The starting design is a nanobody set against a LytR/AlgR family response regulator transcription factor from Aquirufa, possibly just one domain of it. Every structure and verdict on binding here comes from a predicted interface, with no experiment behind it.

Target: MTVTIRKEQSCTLVIGDQTICIKDILRIEGEGNYSKFHMQDGSKIISCRTLKYFEPYLLERGFIRPSKSAIVNMNAIQAIDFNIHKSIRLVNQHQVTISRRQIKPLKDLFKAAAQQS

Starting nanobody: QVQLVESGGGLVQAGGSLRLSCAASGISLSDYLLAWYRQDPGKQRALVARINILRVTKYDDSVKGRFTISRDNAKNTVHLQMNSLKPEDTAVYYCNADGGFDRAEYWGQGTQVTVSS

Backbone model:
Amino acid sequence: MTVTIRKEQSCTLVIGDQTICIKDILRIEGEGNYSKFHMQDGSKIISCRTLKYFEPYLLERGFIRPSKSAIVNMNAIQAIDFNIHKSIRLVNQHQVTISRRQIKPLKDLFKAAAQQS
Amino acid sequence: QVQLVESGGGLVQAGGSLRLSCAASGISLSDYLLAWYRQDPGKQRALVARINILRVTKYDDSVKGRFTISRDNAKNTVHLQMNSLKPEDTAVYYCNADGGFDRAEYWGQGTQVTVSS
Repeated sequence: MTVTIRKEQSCTLVIGDQTICIKDILRIEGEGNYSKFHMQDGSKIISCRTLKYFEPYLLERGFIRPSKSAIVNMNAIQAIDFNIHKSIRLVNQHQVTISRRQIKPLKDLFKAAAQQS
Repeated sequence: QVQLVESGGGLVQAGGSLRLSCAASGISLSDYLLAWYRQDPGKQRALVARINILRVTKYDDSVKGRFTISRDNAKNTVHLQMNSLKPEDTAVYYCNADGGFDRAEYWGQGTQVTVSS
């Protein structure tokens, strides 16, 4: 399985023989040495690369990394709870845990977004 | 009691514009995923546009470039600016707020939009 990031198309990824638009990614789950892409249409795509491989490209393009095991598309976030659940709820009802180290950076991101009118 | 109240619907000629508004009472919209849905007779409600708590938006492909969703957390409102209207945009439009976690989902009563040729 081959993964290629295209420099000139900042909104796409090539995984194997598939080209996907990153706006259509819901979240990416880390599973050992593999990454499972959960697409917003419910389909799944598996890559032989880890989350660390994708992180530099995606974090510049509207994604966050709330834990070692997850990258989340900001366009798929329904709600965030920093206190009781320490989790992100996605539009498909899936919950992603926020690691202790990521609580403050994500709080700062949310505060900045809330201050925009 | 929580209430979402839509306004701004009506009859307009093709090519015209309308601005739908939704005002909330009994909840603070700032913590909610906000959306506009449409319903055609005999069909399920379909997403038109949504805007999350980070102000990231998503649009149905049929309205991209013509419609704009916005939120005003201070006034506790969400809006849909509808430009370049077409007869196929004719539908009942519903305001939706979805809080995730322990919060309920709320719907407005709907407002009719009719676009004449």

Numbering runs sequentially along each chain, not by an antibody scheme. The nanobody's CDR2 loop lays Ile53 and Leu54 on a hydrophobic patch around the target's Met74, Ile80 and Phe110. From CDR3, Phe101 reaches across the neighboring target strands.

The first step changes arginine 55 to asparagine in CDR2. The arginine hydrogen-bonds to the backbone of target Ala113 and Gln116 and rests against Gln116 and Ser117. Predicted affinity falls. Asparagine keeps only the Ser117 contact, probably because it has less reach.

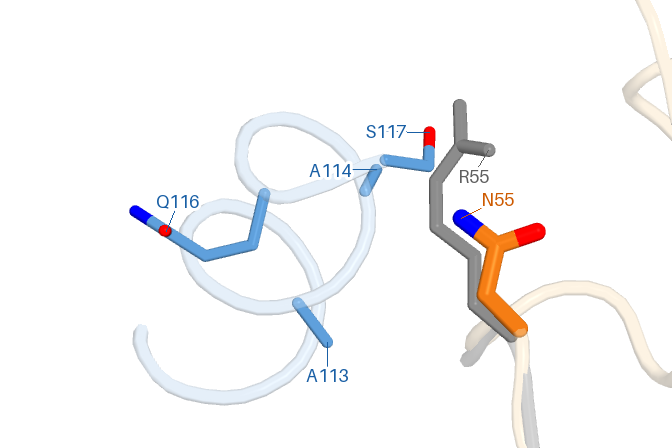
Arginine 55 (old side chain, gray) to asparagine (new, orange), with target Ala113, Gln116 and Ser117 in blue. Only one of the repeated predictions is pictured each time, with dashes for its possible hydrogen bonds; only those that persist from model to model count as bonds in the text.

The next step changes serine 30 to lysine and leucine 54 to phenylalanine. The serine has no stable partner, while the leucine touches target Met74, Phe110 and Ala113. The pair is predicted to be helpful, and both are kept. Lys30 meets target Ala114, and Phe54 sits among target Met74, Ile77, Ile80, Leu109 and Phe110. The ring plausibly fills this patch more fully, though the two changes share the credit.

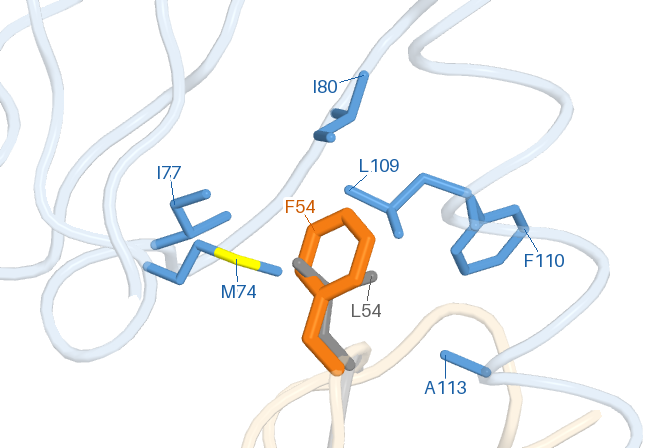
Leucine 54 to phenylalanine, with target Met74, Ile77, Ile80, Leu109 and Phe110.

In CDR1, changing leucine 33 to serine replaces a side chain that leans on target Gln78. The result is a poorer predicted binder than the best design so far. Serine adds a hydrogen bond to the Gln78 backbone, but the binder's Arg50 loses touch with target Val91. Bulk may be worth more here than the new bond.

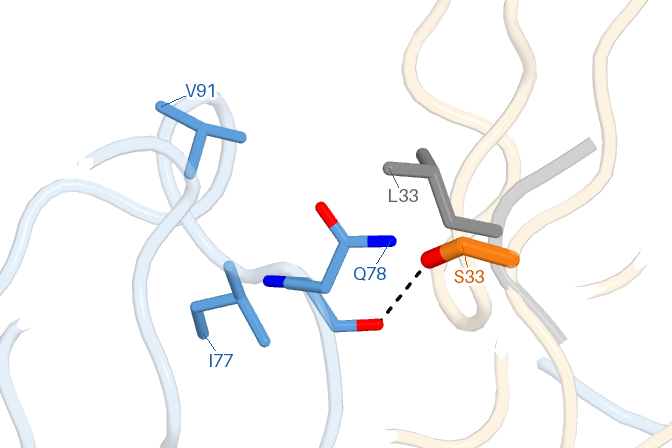
Leucine 33 to serine, near target Ile77, Gln78 and Val91.

Next comes phenylalanine 101 to isoleucine. The ring spans target Ala79 through Asp81, His85, Ser87 through Arg89, and Gln95. This is predicted to be very damaging, and the nanobody can no longer be placed reliably. Isoleucine is also hydrophobic, but its branched shape probably cannot cover the same surface.

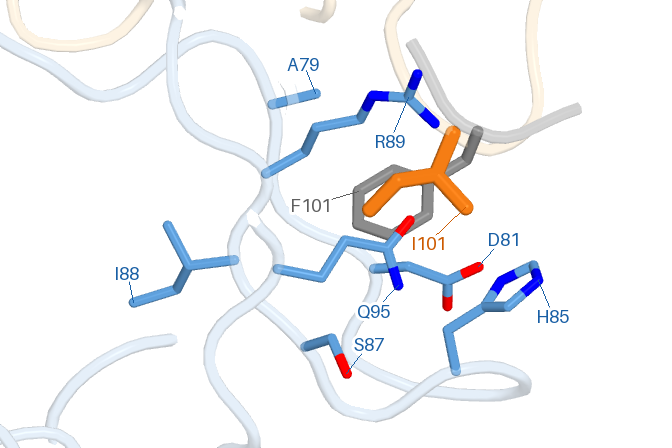
Phenylalanine 101 to isoleucine, overlaid on the earlier pose with target Asp81, His85, Arg89 and Gln95.

Another step changes phenylalanine 54 to leucine and arginine 103 to asparagine. The ring occupies the hydrophobic patch, and the arginine, in CDR3, grazes target Ile80. Predicted affinity falls sharply, leaving no trustworthy pose. Lost packing may contribute, but the starting design docks with leucine, so that is unlikely to be the whole explanation.

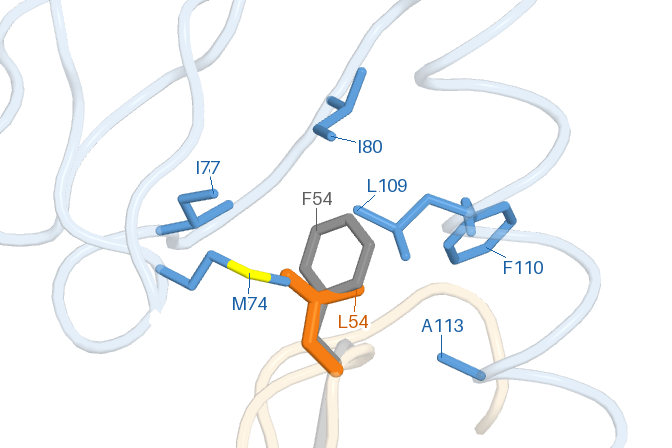
Phenylalanine 54 to leucine, overlaid on the earlier pose with target Met74, Ile80 and Phe110.

Arginine 55 to glycine is then paired with arginine 103 to phenylalanine. The first arginine bonds to the backbone of target Ala113 and Gln116, and the second brushes target Ile80. The combination is predicted to be very harmful. With the docking uncertain, there are no contacts to show which change is responsible.

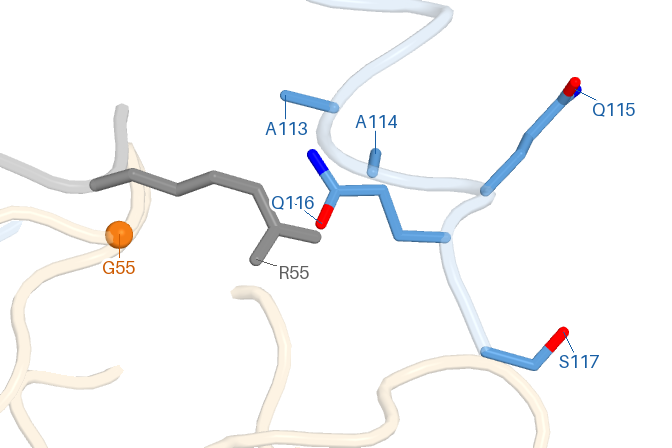
Arginine 55 to glycine, beside target Ala113 through Ser117.

The following step changes arginine 55 to glycine alone, replacing the side chain that makes those backbone bonds. Predicted affinity falls, though less steeply. Glycine makes no lasting contact, and the binder's Lys30 and Val56 slip off target Ala114 and Met74, respectively. The comparison suggests that phenylalanine at 103 adds harm in the previous pair.

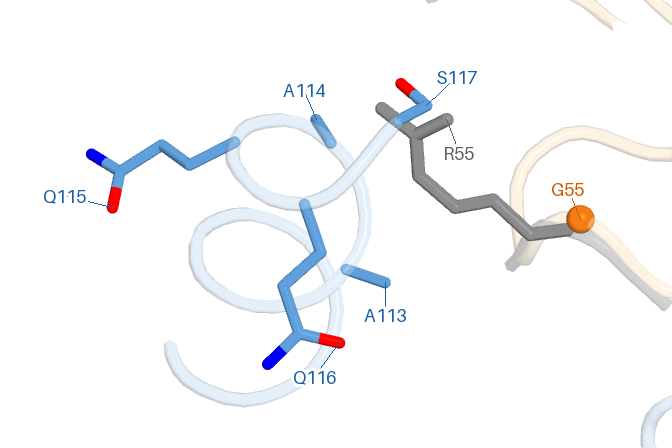
Arginine 55 to glycine as a single change, with target Ala113 through Ser117.

Now the changes are arginine 50 to methionine and arginine 103 to lysine. Arg50 lies against target Val91, and Arg103 skims target Ile80. This makes a poorer predicted binder. Neither replacement holds on to the target, hinting that arginine's reach or its guanidinium group matters at one or both sites.

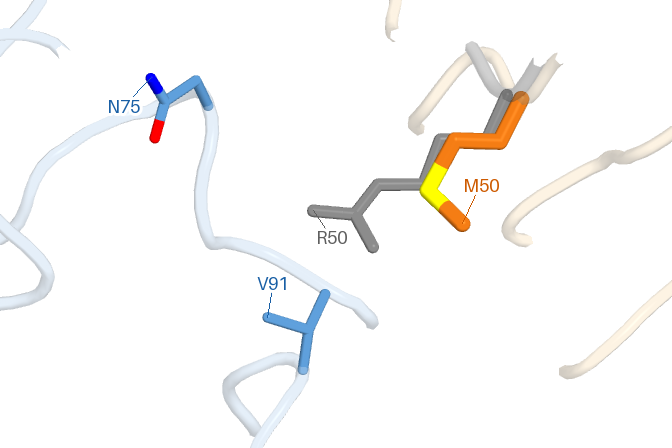
Arginine 50 to methionine, near target Asn75 and Val91.

Within CDR2, arginine 55 to asparagine is combined with valine 56 to leucine. The arginine bonds to the target's C-terminal backbone, and the valine touches target Met74 and Asn75. Predicted affinity rises, making this the best design so far. Leu56 keeps valine's partners, Asn55 just reaches target Ser117, and the binder's Arg50 and Thr57 gain hydrogen bonds to target Asn75. Since asparagine alone hurts the starting design, leucine is the likelier source of the gain, but it is never tested separately.

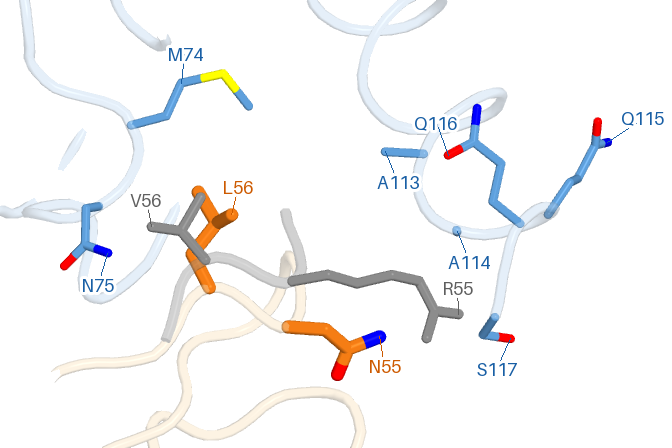
Arginine 55 to asparagine and valine 56 to leucine, with target Met74, Asn75 and Ala113 through Ser117.

Next door, threonine 57 to isoleucine alters a residue whose backbone bonds to target Asn75. The change is predicted to be harmless but no improvement, so threonine stays. The bond survives, presumably because it does not depend on the side chain.

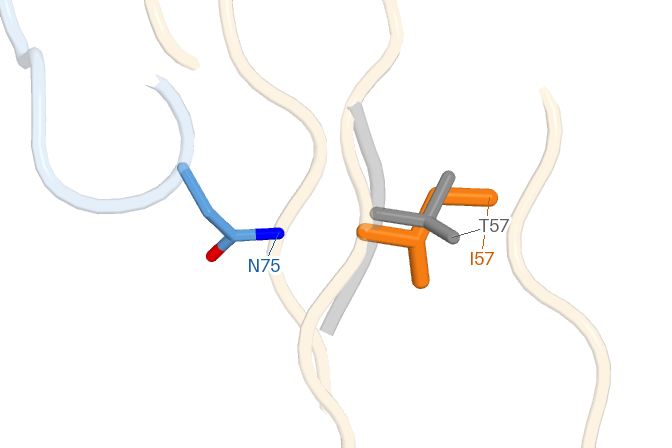
Threonine 57 to isoleucine, beside target Asn75.

In CDR3, glycine 100 to threonine comes with phenylalanine 101 to asparagine. The glycine lightly touches target Gln78 and Ala79, and the ring covers the target's strands. The variant is a far poorer predicted binder, with no dependable pose. Losing the ring again is the likely cause, although threonine could also crowd the loop.

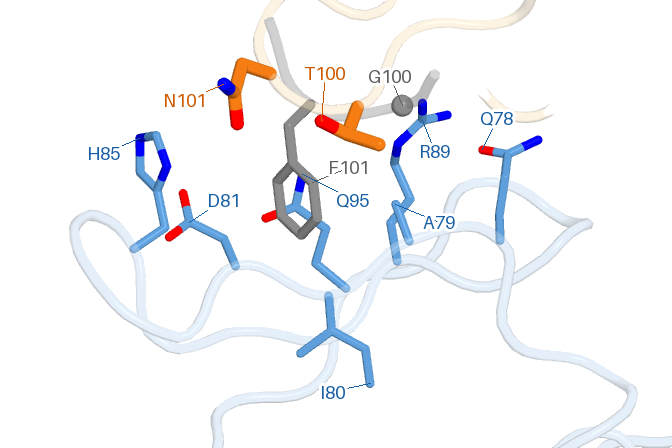
Glycine 100 to threonine and phenylalanine 101 to asparagine, with target Gln78, Ala79, His85 and Arg89.

The next pair is asparagine 52 to phenylalanine and asparagine 55 to serine. Asn52 hydrogen-bonds to the backbone of target Met74 and Ile77, while Asn55 grazes target Ser117. Predicted affinity drops steeply, and no clear binding position emerges. A phenyl ring cannot make Asn52's bonds, which points to that change as the suspect.

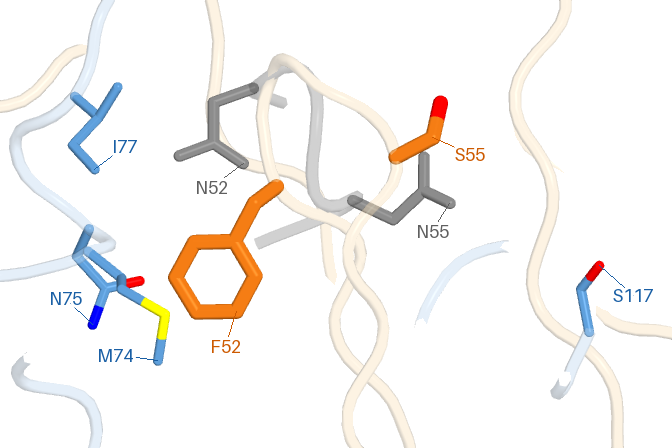
Asparagine 52 to phenylalanine and asparagine 55 to serine, near target Met74, Ile77 and Ser117.

Alanine 104 to glycine trims a CDR3 residue that has no regular contact with the target. It is predicted to be advantageous and is carried forward. Glycine has no steady partner either, but neighboring Arg103 now bonds to the backbone of target Ile80. Added flexibility may let the loop settle closer.

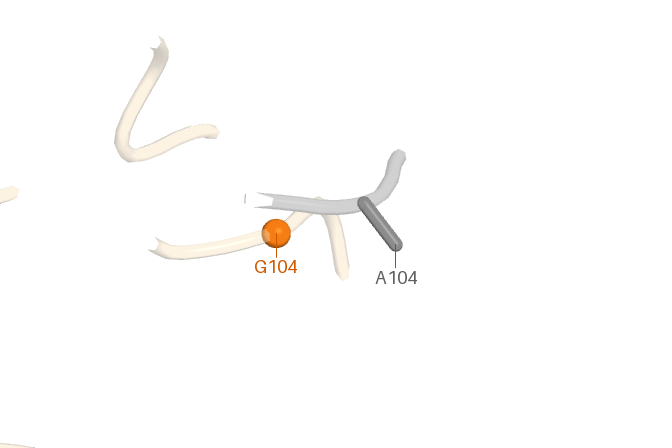
Alanine 104 to glycine, with no target residue close enough to draw.

Asparagine 52 to phenylalanine is then tried by itself, at the site that bonds to target Met74 and Ile77. It is predicted to be severely damaging, and the pose becomes unreliable. This change is therefore enough without the serine, probably because it removes hydrogen bonds and forces bulk against the target's backbone.

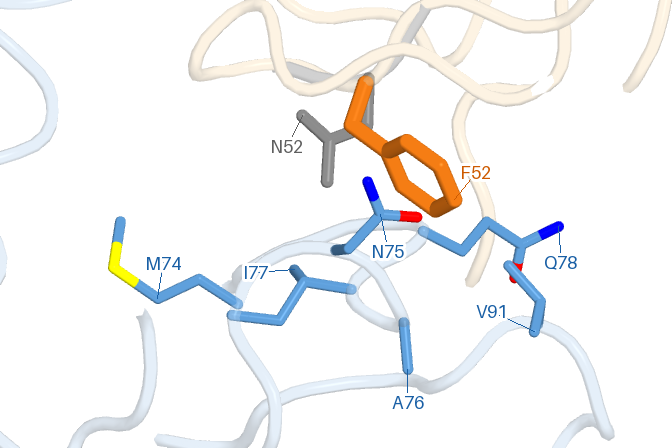
Asparagine 52 to phenylalanine, overlaid on the earlier pose with target Met74 through Gln78 and Val91.

In CDR1, aspartate 31 to isoleucine swaps a residue that only just meets target Phe110. Predicted affinity is about level, and the change is not kept. Isoleucine packs against Phe110, but the binder's Phe101 loses target Ile88, so the effects may cancel.

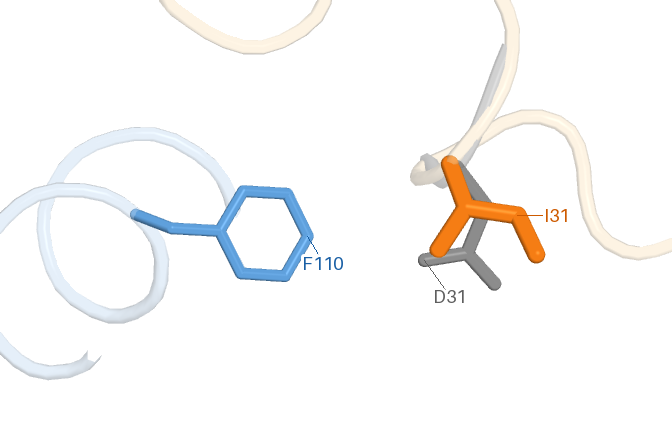
Aspartate 31 to isoleucine, beside target Phe110.

Another step combines leucine 33 to glutamine with arginine 50 to tyrosine. The leucine rests on target Gln78, and the arginine bonds to both backbone and side chain of target Asn75. Together the changes are predicted to be harmful. Glutamine still touches Gln78, but tyrosine keeps only the backbone bond, and the binder's Thr57 lets go of Asn75. That thinner network may explain the decline.

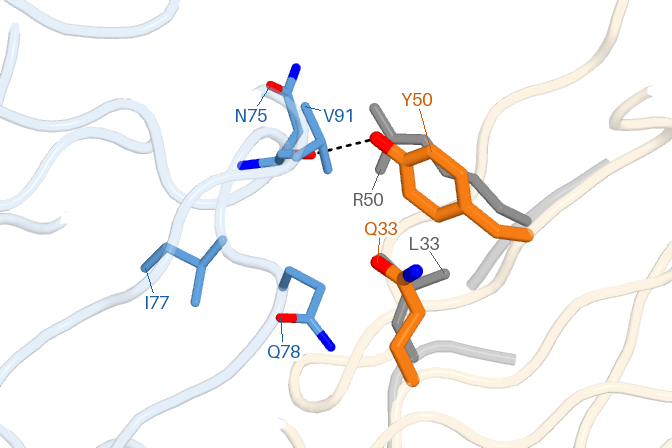
Leucine 33 to glutamine and arginine 50 to tyrosine, with target Asn75, Ile77, Gln78 and Val91.

Aspartate 98 to histidine arrives with aspartate 102 to histidine. Asp98 hydrogen-bonds to target Gln78, and Asp102 brushes target His85. Predicted affinity falls. His98 merely rests on Gln78, His102 finds no stable partner, and the binder's Arg103 loses its bond to target Ile80. The missing hydrogen bonds are a plausible cause.

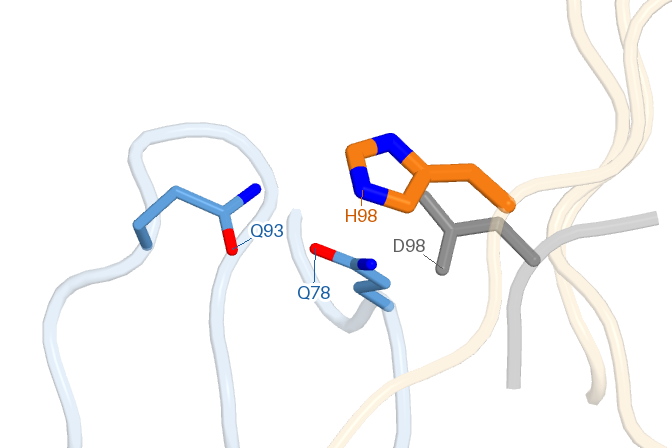
Aspartate 98 to histidine, near target Gln78 and Gln93.

The best design overall carries serine 30 to lysine, leucine 54 to phenylalanine, arginine 55 to asparagine, valine 56 to leucine and alanine 104 to glycine. It is a far better predicted binder than the start, with a confidently modeled interface in which Asn55 now bonds to target Ser117 and the Ala113 backbone.

Final nanobody: QVQLVESGGGLVQAGGSLRLSCAASGISLKDYLLAWYRQDPGKQRALVARINIFNLTKYDDSVKGRFTISRDNAKNTVHLQMNSLKPEDTAVYYCNADGGFDRGEYWGQGTQVTVSS

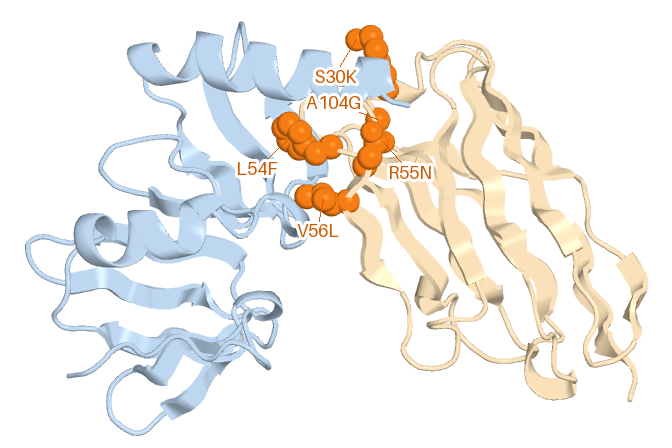
The final complex, with the target pale blue, the nanobody pale orange and the changed side chains as orange spheres.

Against this target, the predictions favor a binder with aromatic anchors: Phe101 across the strands, and Phe54 beside Ile53 in the hydrophobic patch. Around them they favor hydrogen bonding, from a small Asn52 to the target's backbone, Arg50 to target Asn75, Asp98 to target Gln78 and Arg103 to target Ile80, the last apparently helped by glycine at 104. Leucine appears to suit binder positions 33 and 56, while 31 and 57 tolerate isoleucine. The evidence for 50, 54, 56, 98 and 103 comes from paired changes and is less certain. The clearest things to avoid are losing the ring at 101 and putting one at 52, followed by shrinking 33 to serine or 55 to glycine.